An arginine flanked by two glycines and an aspartate, in a loop beside a helix edge and a strand: that is the most distinctive feature of the site here, on a DUF6233 domain-containing protein from Streptomyces. The binder is a nanobody, and both chains are numbered sequentially as shown.

Target sequence: MNDSSTSRLDMLHFARRIAVQQVEQIDRWIAAEERRETGQAREAASRPPDPDWLIEMGLGGRDPVYVHIGGCHMAGKRSRGVDRDQALRAVTEGIDACPHCRPDTELRVLD
Starting binder sequence: QVQLVESGGRLVQTGGSLRLSCAASGDIFSILTMGWFRQAPGKEREFVAAILWSIGFDYYADSVAGRFTISRDNAKNTVALQMNSLKPEDTAIYYCAASRSHTSDSGYDYWGQGTQVTVSS

The predicted pose of the binder on its target:
């Protein structure tokens, strides 16, 4: 069946140590995310709601480059709110859907 | 082919307002973007404003944002540029332009002849 008892037992202890380290790292990420969400909730309660959809303008403000779902963290600061019909037309007419927030999926647009 | 005809350019005083109009005719259903450009003597043509025709999304060069408004009238196939708080730096020939795409990097496909706007001190 197995090699020496030392080899098998040593590997099980090593695997446990790695798993504990991973849990500790995930716990740190959870704590950081909880702090971020608390700050965002406090900040969001003090400002107007995000628009439902966004169109992001490229450098120089001359071309539309992406459509986003409102609140998308990948949206550049040159983004402006639009209604659903505008977002749908934009994607249908070939303005790229953000690959992160996938507005094309939410609008039910087929590529 | 699409034909574009501008109108409304004239002499105005600093701080004044002016409305330009652009009438489109021909194969207008191929147009995705309409916009305005301007060229002052001795300078390169520069972007002023554009509207994504069917989407109804308007956008502006930084130098005119908050002062100029582009709008469309689908029934008349026209685009207007309302220019408020005019400055001498706005003096230029204003061109209407139309594109079959949403990108301006390859240039617009169709151009009008231009209309002169002069803003006096």
């Amino acid at each position: 069946m197995n090699d020496s008892s030392t080899s098998r037992l040593d590997m099980l202890h090593f695997a446990r140590r790695i798993a504990v380290q991973q849990v500790e790292q995930i716990d740190r990420w959870i704590a950081a995310e909880e702090r971020r969400e608390t700050g965002q909730a406090r900040e969001a309660a003090s400002r107007p709601p995000d628009p439902d959809w966004l169109i992001e303008m490229g450098l120089g403000g001359r071309d539309p480059v992406y459509v986003h779902i409102g609140g998308c963290h990948m949206a550049g600061k040159r983004s402006r709110g639009v209604d659903r019909d505008q977002a749908l037309r934009a994607v249908t007419e070939g303005i790229d859907a953000c690959p992160h927030c996938r507005p094309d999926t939410e609008l039910r647009v087929l590529d | 082919q699409v034909q574009l005809v501008e109108s409304g350019g004239r002499l105005v005083q600093t701080g004044g307002s002016l409305r330009l109009s652009c009438a489109a005719s021909g194969d207008i259903f191929s147009i995705l973007t309409m916009g305005w450009f301007r060229q002052a003597p001795g300078k390169e043509r520069e972007f002023v404003a554009a509207i994504l025709w069917s989407i109804g999304f308007d956008y502006y060069a930084d130098s005119v944002a908050g002062r100029f408004t582009i709008s469309r009238d689908n029934a008349k196939n026209t685009v207007a540029l309302q220019m408020n708080s005019l400055k001498p730096e706005d003096t230029a020939i204003y061109y209407c332009a139309a594109s079959r795409s949403h990108t301006s990097d390859s240039g617009y496909d169709y151009w009008g002849q231009g209309t002169q706007v002069t803003v006096s001190s």

The arginine is the target's Arg62. Each round mutates the template, meaning the best design so far, and a round that beats the template replaces it. Structures and binding effects alike are computed, not measured; they may be plausible, but they remain predictions.

Problem: The first round makes S54L+I55N+D58N, all in the binder's CDR2. Leucine replaces a small polar residue, and asparagine replaces first a greasy residue, then an acidic one. Does the template tolerate this?

Solution: The combination is predicted to be very harmful, so the template stays. In it, Ser54 hydrogen-bonds to the target's Glu93, Ile55 packs on Gln86, Arg89 and Ala90, and Asp58 forms a salt bridge with Arg80. The variant yields no reliable pose. Asn58 has no charge to offer Arg80, which probably contributes.

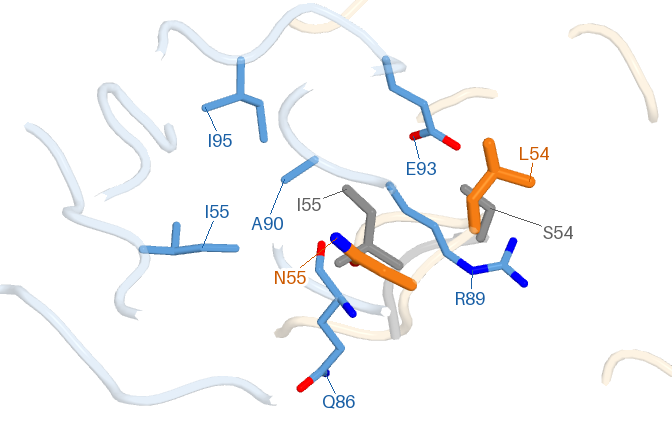
I55N and S54L, laid onto the earlier design's pose, near the target's Gln86, Arg89, Ala90 and Glu93; old side chains are gray, new ones orange and target residues blue. The close-ups each come from a single predicted structure, whose polar contacts are dashed; some don't hold up in repeat predictions, and the text doesn't count them.

Problem: S54L returns, now with Y59Q, also in CDR2. Can glutamine stand in for tyrosine?

Solution: Predicted binding is greatly reduced, and the template is kept. Its Tyr59 packs on the target's Met57 and Arg62, and its side chain hydrogen-bonds to Arg62's backbone. No dependable new contacts can be read for the variant. Leu54 cannot hydrogen-bond to Glu93 through its side chain, a likely part of the loss, though the two mutations are not separated.

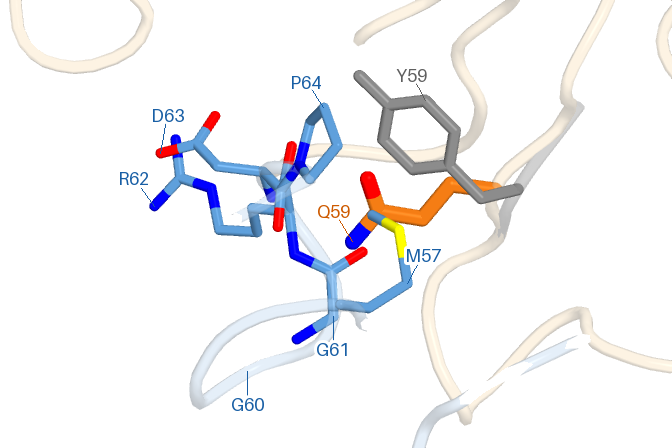
Y59Q, laid onto the earlier design's pose, near the target's Met57, Gly61, Arg62 and Pro64.

Problem: This round combines L32K in CDR1 with S54T+I55L+G56D in CDR2. Two swaps are conservative and two introduce charge. What happens?

Solution: The set is expected to reduce affinity, plainly but less drastically than before; the template stands. There, Leu32 and Gly56 only graze the target's Glu93 and Gln86, while Ser54 and Ile55 make the firmer contacts. The variant's placement is uncertain, so the contacts do not show which mutation matters.

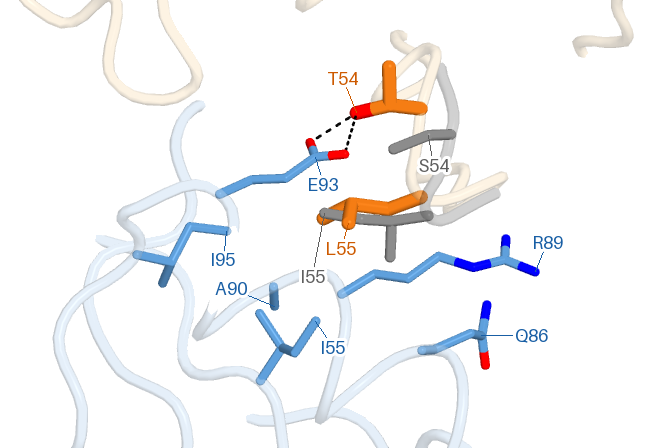
I55L and S54T near the target's Gln86, Arg89, Ala90 and Glu93.

Problem: Three CDR2 positions change in S54Q+F57V+Y59I. Two aromatic residues become aliphatic. Is greasiness enough?

Solution: Apparently not: the round is predicted to be severely harmful, and the template remains. Phe57 packs on the target's Ile55, Met57, Arg80 and Val82 there, and the modelled variant offers no trustworthy replacement for those contacts. Valine is much smaller than phenylalanine, so it probably covers less of this patch.

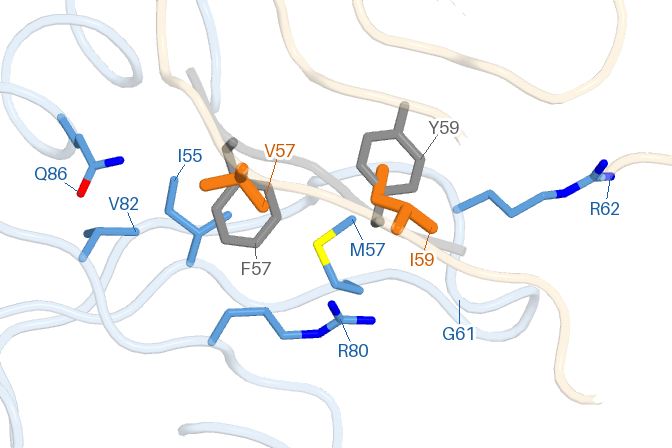
Y59I and F57V near the target's Ile55, Met57, Arg62, Arg80 and Val82.

Problem: L32R in CDR1, I55L+D58Q in CDR2 and H102L in CDR3 are tried together. Can a neutral glutamine replace an aspartate in this company?

Solution: A large drop in affinity is expected, and the template carries on. Its Asp58 pairs with the target's Arg80, and its His102 packs on Pro64, Glu93 and Ile95 while hydrogen-bonding to Glu93. The variant's pose is too unsure to compare. Losing the negative charge beside Arg80 is a reasonable suspect, but only one of four changes.

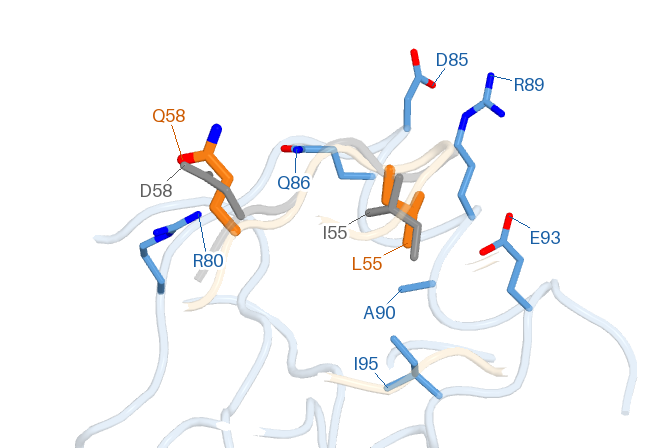
I55L and D58Q, laid onto the earlier design's pose, near the target's Arg80, Gln86, Arg89 and Ala90.

Problem: L52Y+S54T+F57I in CDR2 joins H102Y in CDR3. Two positions gain a tyrosine and one loses its aromatic ring. Better or worse?

Solution: Much worse, by prediction, and the template is unchanged. Leu52 packs on the target's Pro64 there, and Phe57 covers the Ile55, Met57, Arg80 and Val82 patch. The new arrangement cannot be modelled with confidence. Isoleucine, smaller than phenylalanine and without its ring, may cover that patch less well.

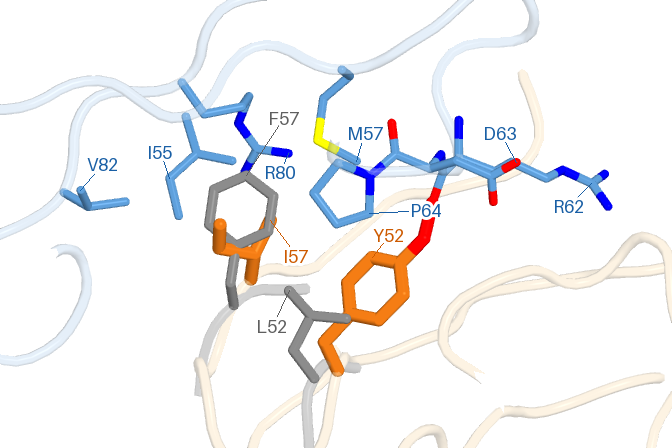
F57I and L52Y near the target's Ile55, Met57, Pro64, Arg80 and Val82.

Problem: Three CDR2 changes, I55Y+G56I+Y59H, put more bulk at two neighbors and less at a third. Does the loop accept them?

Solution: The mutations are predicted to be strongly harmful, leaving the template in place. Its Ile55 packs on the target's Gln86, Arg89 and Ala90, and Tyr59 touches Met57 and Arg62. No clear pose emerges for the variant. Tyrosine is bulkier than isoleucine and may fit poorly at 55, but the blame cannot be divided.

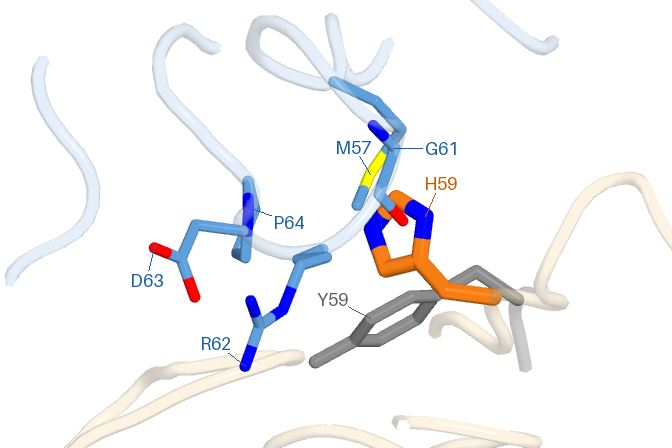
Y59H, laid onto the earlier design's pose, near the target's Met57, Gly61, Arg62 and Pro64.

Problem: L32K in CDR1, Y59S in CDR2 and H102F in CDR3 bring a positive charge, a much smaller side chain and a greasy ring. What do they do together?

Solution: Predicted binding is improved by a wide margin, and all three become part of the template. Lys32 now forms a salt bridge with the target's Glu93, where Leu32 merely grazed it. Phe102 keeps His102's packing on Pro64, Glu93 and Ile95 but drops the hydrogen bond. Ser59 keeps Met57 and hydrogen-bonds to Gly61's backbone instead of Arg62's. The opposite charges of Lys32 and Glu93 plausibly help, though the three effects are not isolated.

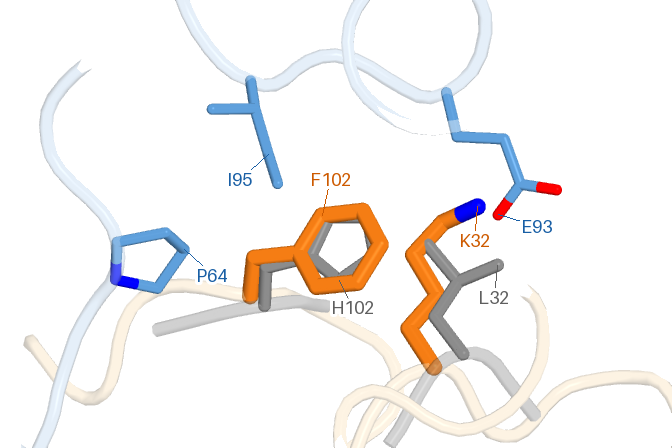
H102F and L32K near the target's Pro64, Glu93 and Ile95.

Problem: On the new template, F57L+S59W in CDR2 meets F102L+T103I in CDR3. Two rings leave and one large ring arrives. Is that a fair trade?

Solution: No; affinity is expected to fall sharply, and the template holds. Its Phe57 and Phe102 pack on two separate patches, the latter being the target's Pro64, Glu93 and Ile95. The variant gives no settled interface. Leucine lacks the aromatic surface of phenylalanine, a possible reason at both positions.

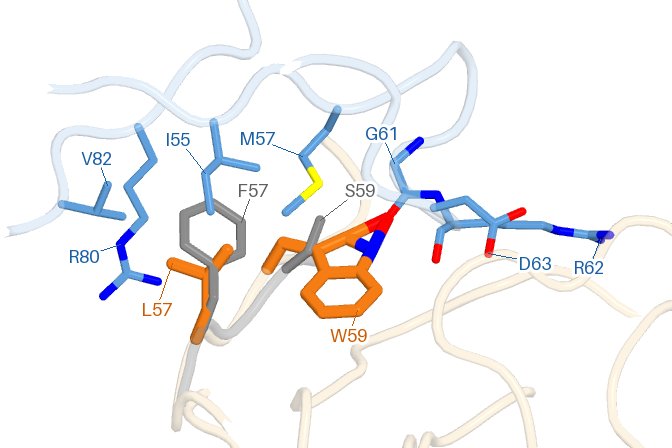
F57L and S59W near the target's Met57, Gly61, Arg62, Arg80 and Val82.

Problem: S54T+I55L in CDR2 is paired with T103P in CDR3. The first two look mild. Is the whole set harmless?

Solution: It is predicted to be very harmful, and the template is retained. In it, the backbones of Ser54 and Ile55 hydrogen-bond to the target's helix, at Arg89 and at Gln86 and Arg89, while Thr103 only brushes Asp63. The variant's contacts cannot be trusted. Proline stiffens a backbone, which may matter, but the contacts do not settle it.

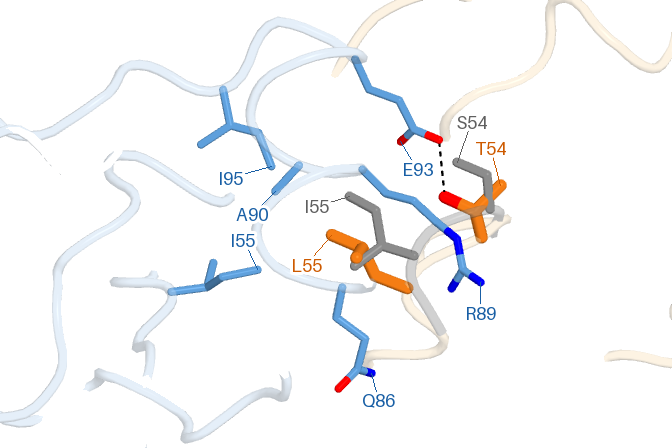
I55L and S54T near the target's Gln86, Arg89, Ala90 and Glu93.

Problem: L52Y+I55L changes CDR2 while G107N+Y108I changes CDR3. Does a tyrosine suit position 52 on this template?

Solution: Predicted binding is greatly reduced, so nothing is carried forward. Leu52 packs on the target's Pro64 in the template, Ile55 grips the helix, and Gly107 and Tyr108 lie at the fringe of Arg62. No convincing pose replaces this. Tyrosine's extra bulk at 52 may be unwelcome, but four mutations moved at once.

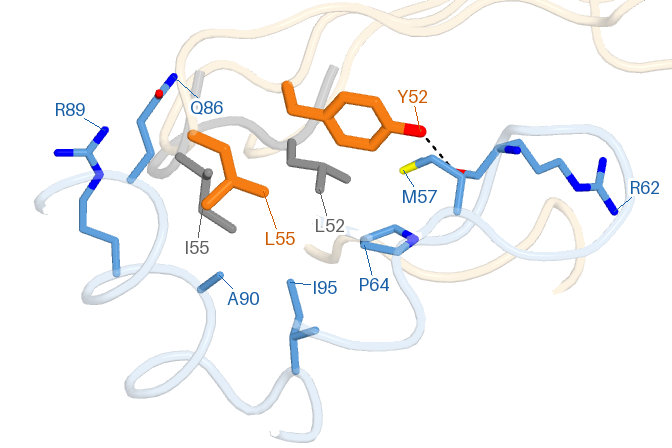
I55L and L52Y near the target's Pro64, Gln86, Arg89 and Ala90.

Problem: Three CDR3 mutations, F102L+T103Q+G107E, trade a ring for an aliphatic chain and add polar reach. Do they pay off?

Solution: They are expected to reduce affinity, plainly rather than drastically, and the template stays. Here the pose is readable. Leu102 keeps the target's Glu93 and Ile95 but loses Pro64, which Gln103 now packs on while hydrogen-bonding to its backbone. Ser106 gains a backbone hydrogen bond to Arg62 as Ser104 loses one. Glu107 still only grazes Arg62. Losing the ring at 102 may outweigh the gains.

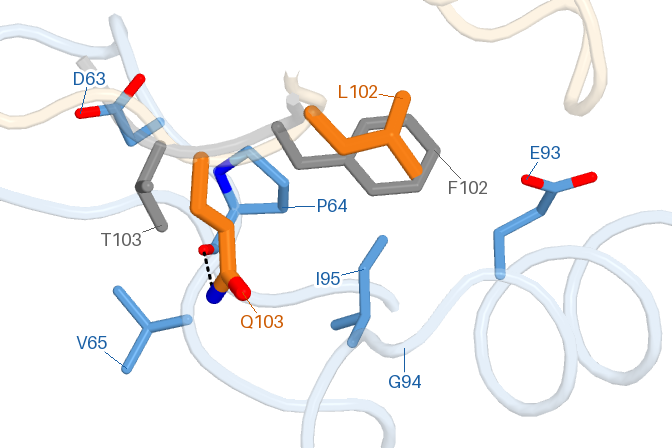
F102L and T103Q near the target's Asp63, Pro64, Glu93 and Ile95.

Problem: L52M+S54H+D58Y reshapes CDR2 with larger side chains and removes an acid. Can added contact area compensate?

Solution: The mutations are predicted to be severely harmful, and the template survives. Met52 adds the target's Met57 to Pro64, His54 adds packing on Glu93, and Lys32 hydrogen-bonds to Glu93's backbone. Yet Tyr58 keeps only its backbone hydrogen bond to Arg80, without the salt bridge, and Ile55 and Ser59 each lose a contact. The missing charge at 58 is a likely contributor.

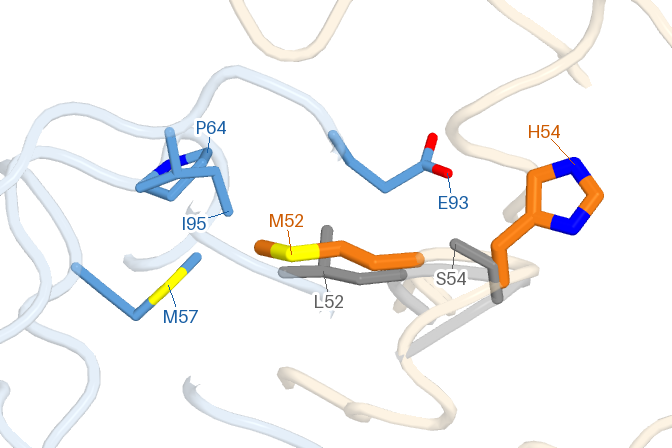
L52M and S54H near the target's Met57, Pro64, Glu93 and Ile95.

Problem: I55K+D58N puts a positive charge at one CDR2 position and removes a negative one from another. How does the site respond?

Solution: Badly, according to the prediction: affinity falls far, and the template is kept. Ile55 packs beside the target's Arg89 there, and Asp58 pairs with Arg80. The variant finds no firm pose. Both changes make the binder more positive near target arginines, so repulsion is a sensible inference.

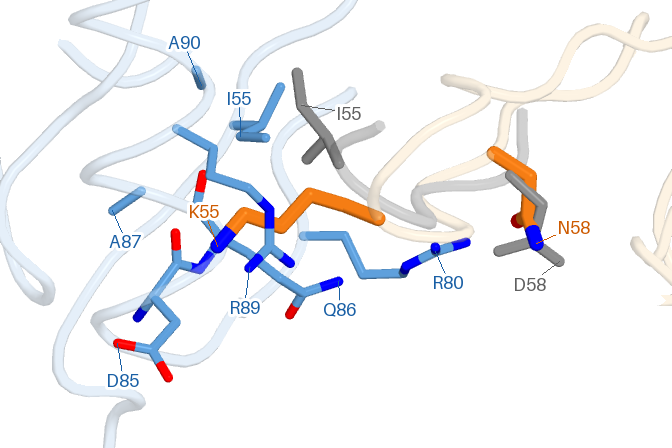
I55K and D58N, laid onto the earlier design's pose, near the target's Arg80, Gln86, Arg89 and Ala90.

Problem: S59F in CDR2 comes with F102Y in CDR3. One gains a ring, the other a hydroxyl. Is either gift useful?

Solution: Together they are expected to reduce affinity, by a plain margin, and the template remains. Phe59 packs on the target's Met57 and Arg62 but gives up the hydrogen bond to Gly61's backbone. Tyr102 gains a hydrogen bond to Glu93 but no longer packs on Pro64 or Ile95. Contacts from Phe37, Phe47 and Ser104 also disappear. The added polarity at 102 may suit Pro64 and Ile95 poorly.

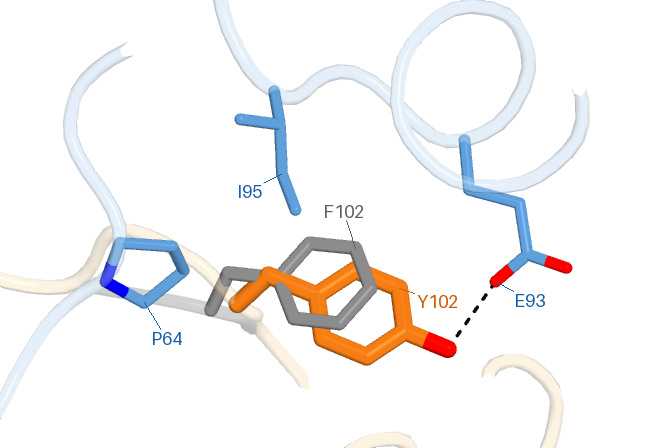
F102Y near the target's Pro64, Glu93 and Ile95.

Problem: T103N+S106G makes two small changes in CDR3. Can such modest swaps register?

Solution: They are predicted to be helpful, a plain gain, and both enter the template. Asn103 still only brushes the target's Asp63, and position 106 has no steady contact before or after. The one recorded gain is a backbone hydrogen bond from Ser104 to Arg62. These contacts explain little of the improvement.

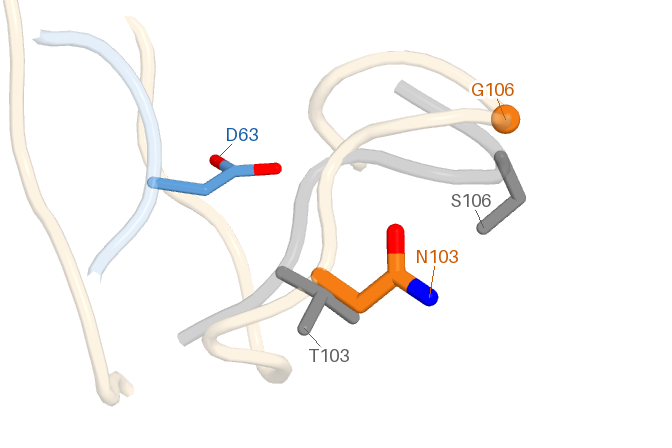
T103N and S106G near the target's Asp63.

Problem: F57H+S59L alters CDR2 again. Histidine keeps a ring but is more polar; leucine is greasy. Is this a match?

Solution: Predicted binding is reduced by a large margin, and the template is unaltered. Its Phe57 packs on the target's Ile55, Met57, Arg80 and Val82, and Ser59's side chain hydrogen-bonds to Gly61's backbone. The variant cannot be placed reliably. Leu59 has no side-chain group for that hydrogen bond, one plausible cost.

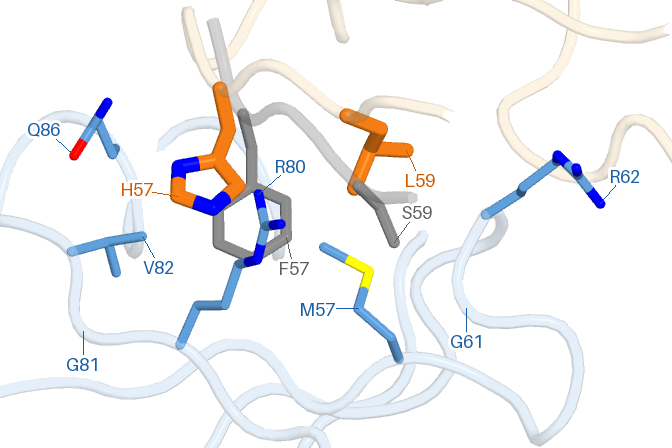
F57H and S59L near the target's Met57, Gly61, Arg80 and Val82.

Problem: T33I in CDR1, G56D in CDR2 and D105E+Y108Q in CDR3 spread change across all three loops. Does the set cohere?

Solution: The mutations are expected to enhance affinity, again plainly, and all four are carried forward. Ile33 newly packs on the target's Arg62, and Gln108 hydrogen-bonds to it. Asp56 hydrogen-bonds to Gln86 through its backbone, not its acid group. Glu105 no longer sits close to Asp63, as Asp105 did; easing that like-charge clash may help. Some contacts to Arg62 from Phe37 and Ser104 are lost, while Ser101 and Phe102 gain backbone hydrogen bonds to it.

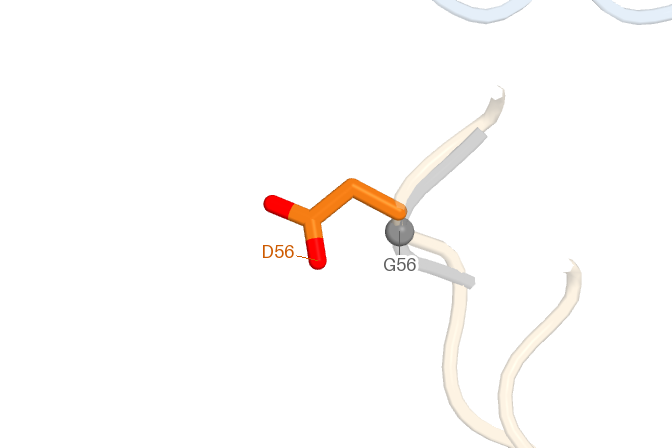
G56D in close-up, with no target residue close enough to be drawn.

The last template is the overall best, predicted to bind far better than the start. It carries L32K+T33I+G56D+Y59S+H102F+T103N+D105E+S106G+Y108Q.

Final binder sequence: QVQLVESGGRLVQTGGSLRLSCAASGDIFSIKIMGWFRQAPGKEREFVAAILWSIDFDSYADSVAGRFTISRDNAKNTVALQMNSLKPEDTAIYYCAASRSFNSEGGQDYWGQGTQVTVSS

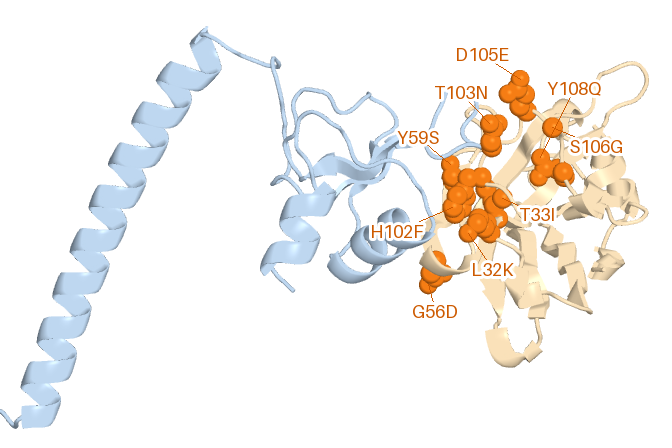
The whole final complex, with the target pale blue, the binder pale orange and the side chains that differ from the start as orange spheres.

What does this target want? The predictions favor a large aromatic at 57, where phenylalanine covers the target's Ile55, Met57, Arg80 and Val82; valine, isoleucine, leucine and histidine all appear in losing sets. They favor aspartate at 58 to pair with Arg80, since asparagine, glutamine and tyrosine all coincide with large losses. At 55, isoleucine suits the helix at Gln86, Arg89 and Ala90; even leucine never appears in a winning set, though it is never tested alone. Serine at 54 and leucine at 52 likewise outlast every replacement.

Phenylalanine at 102 is favored against Pro64 and Ile95, and lysine at 32 against Glu93, though lysine also appears in one losing set. Small, polar serine at 59 does better than tryptophan, phenylalanine or leucine. Around Arg62, an aliphatic residue at 33 and a neutral polar one at 108 look useful, with support only from a combined round. The things to avoid are lost negative charge near Arg80, added positive charge near Arg89 and, more tentatively, an acid crowding Asp63.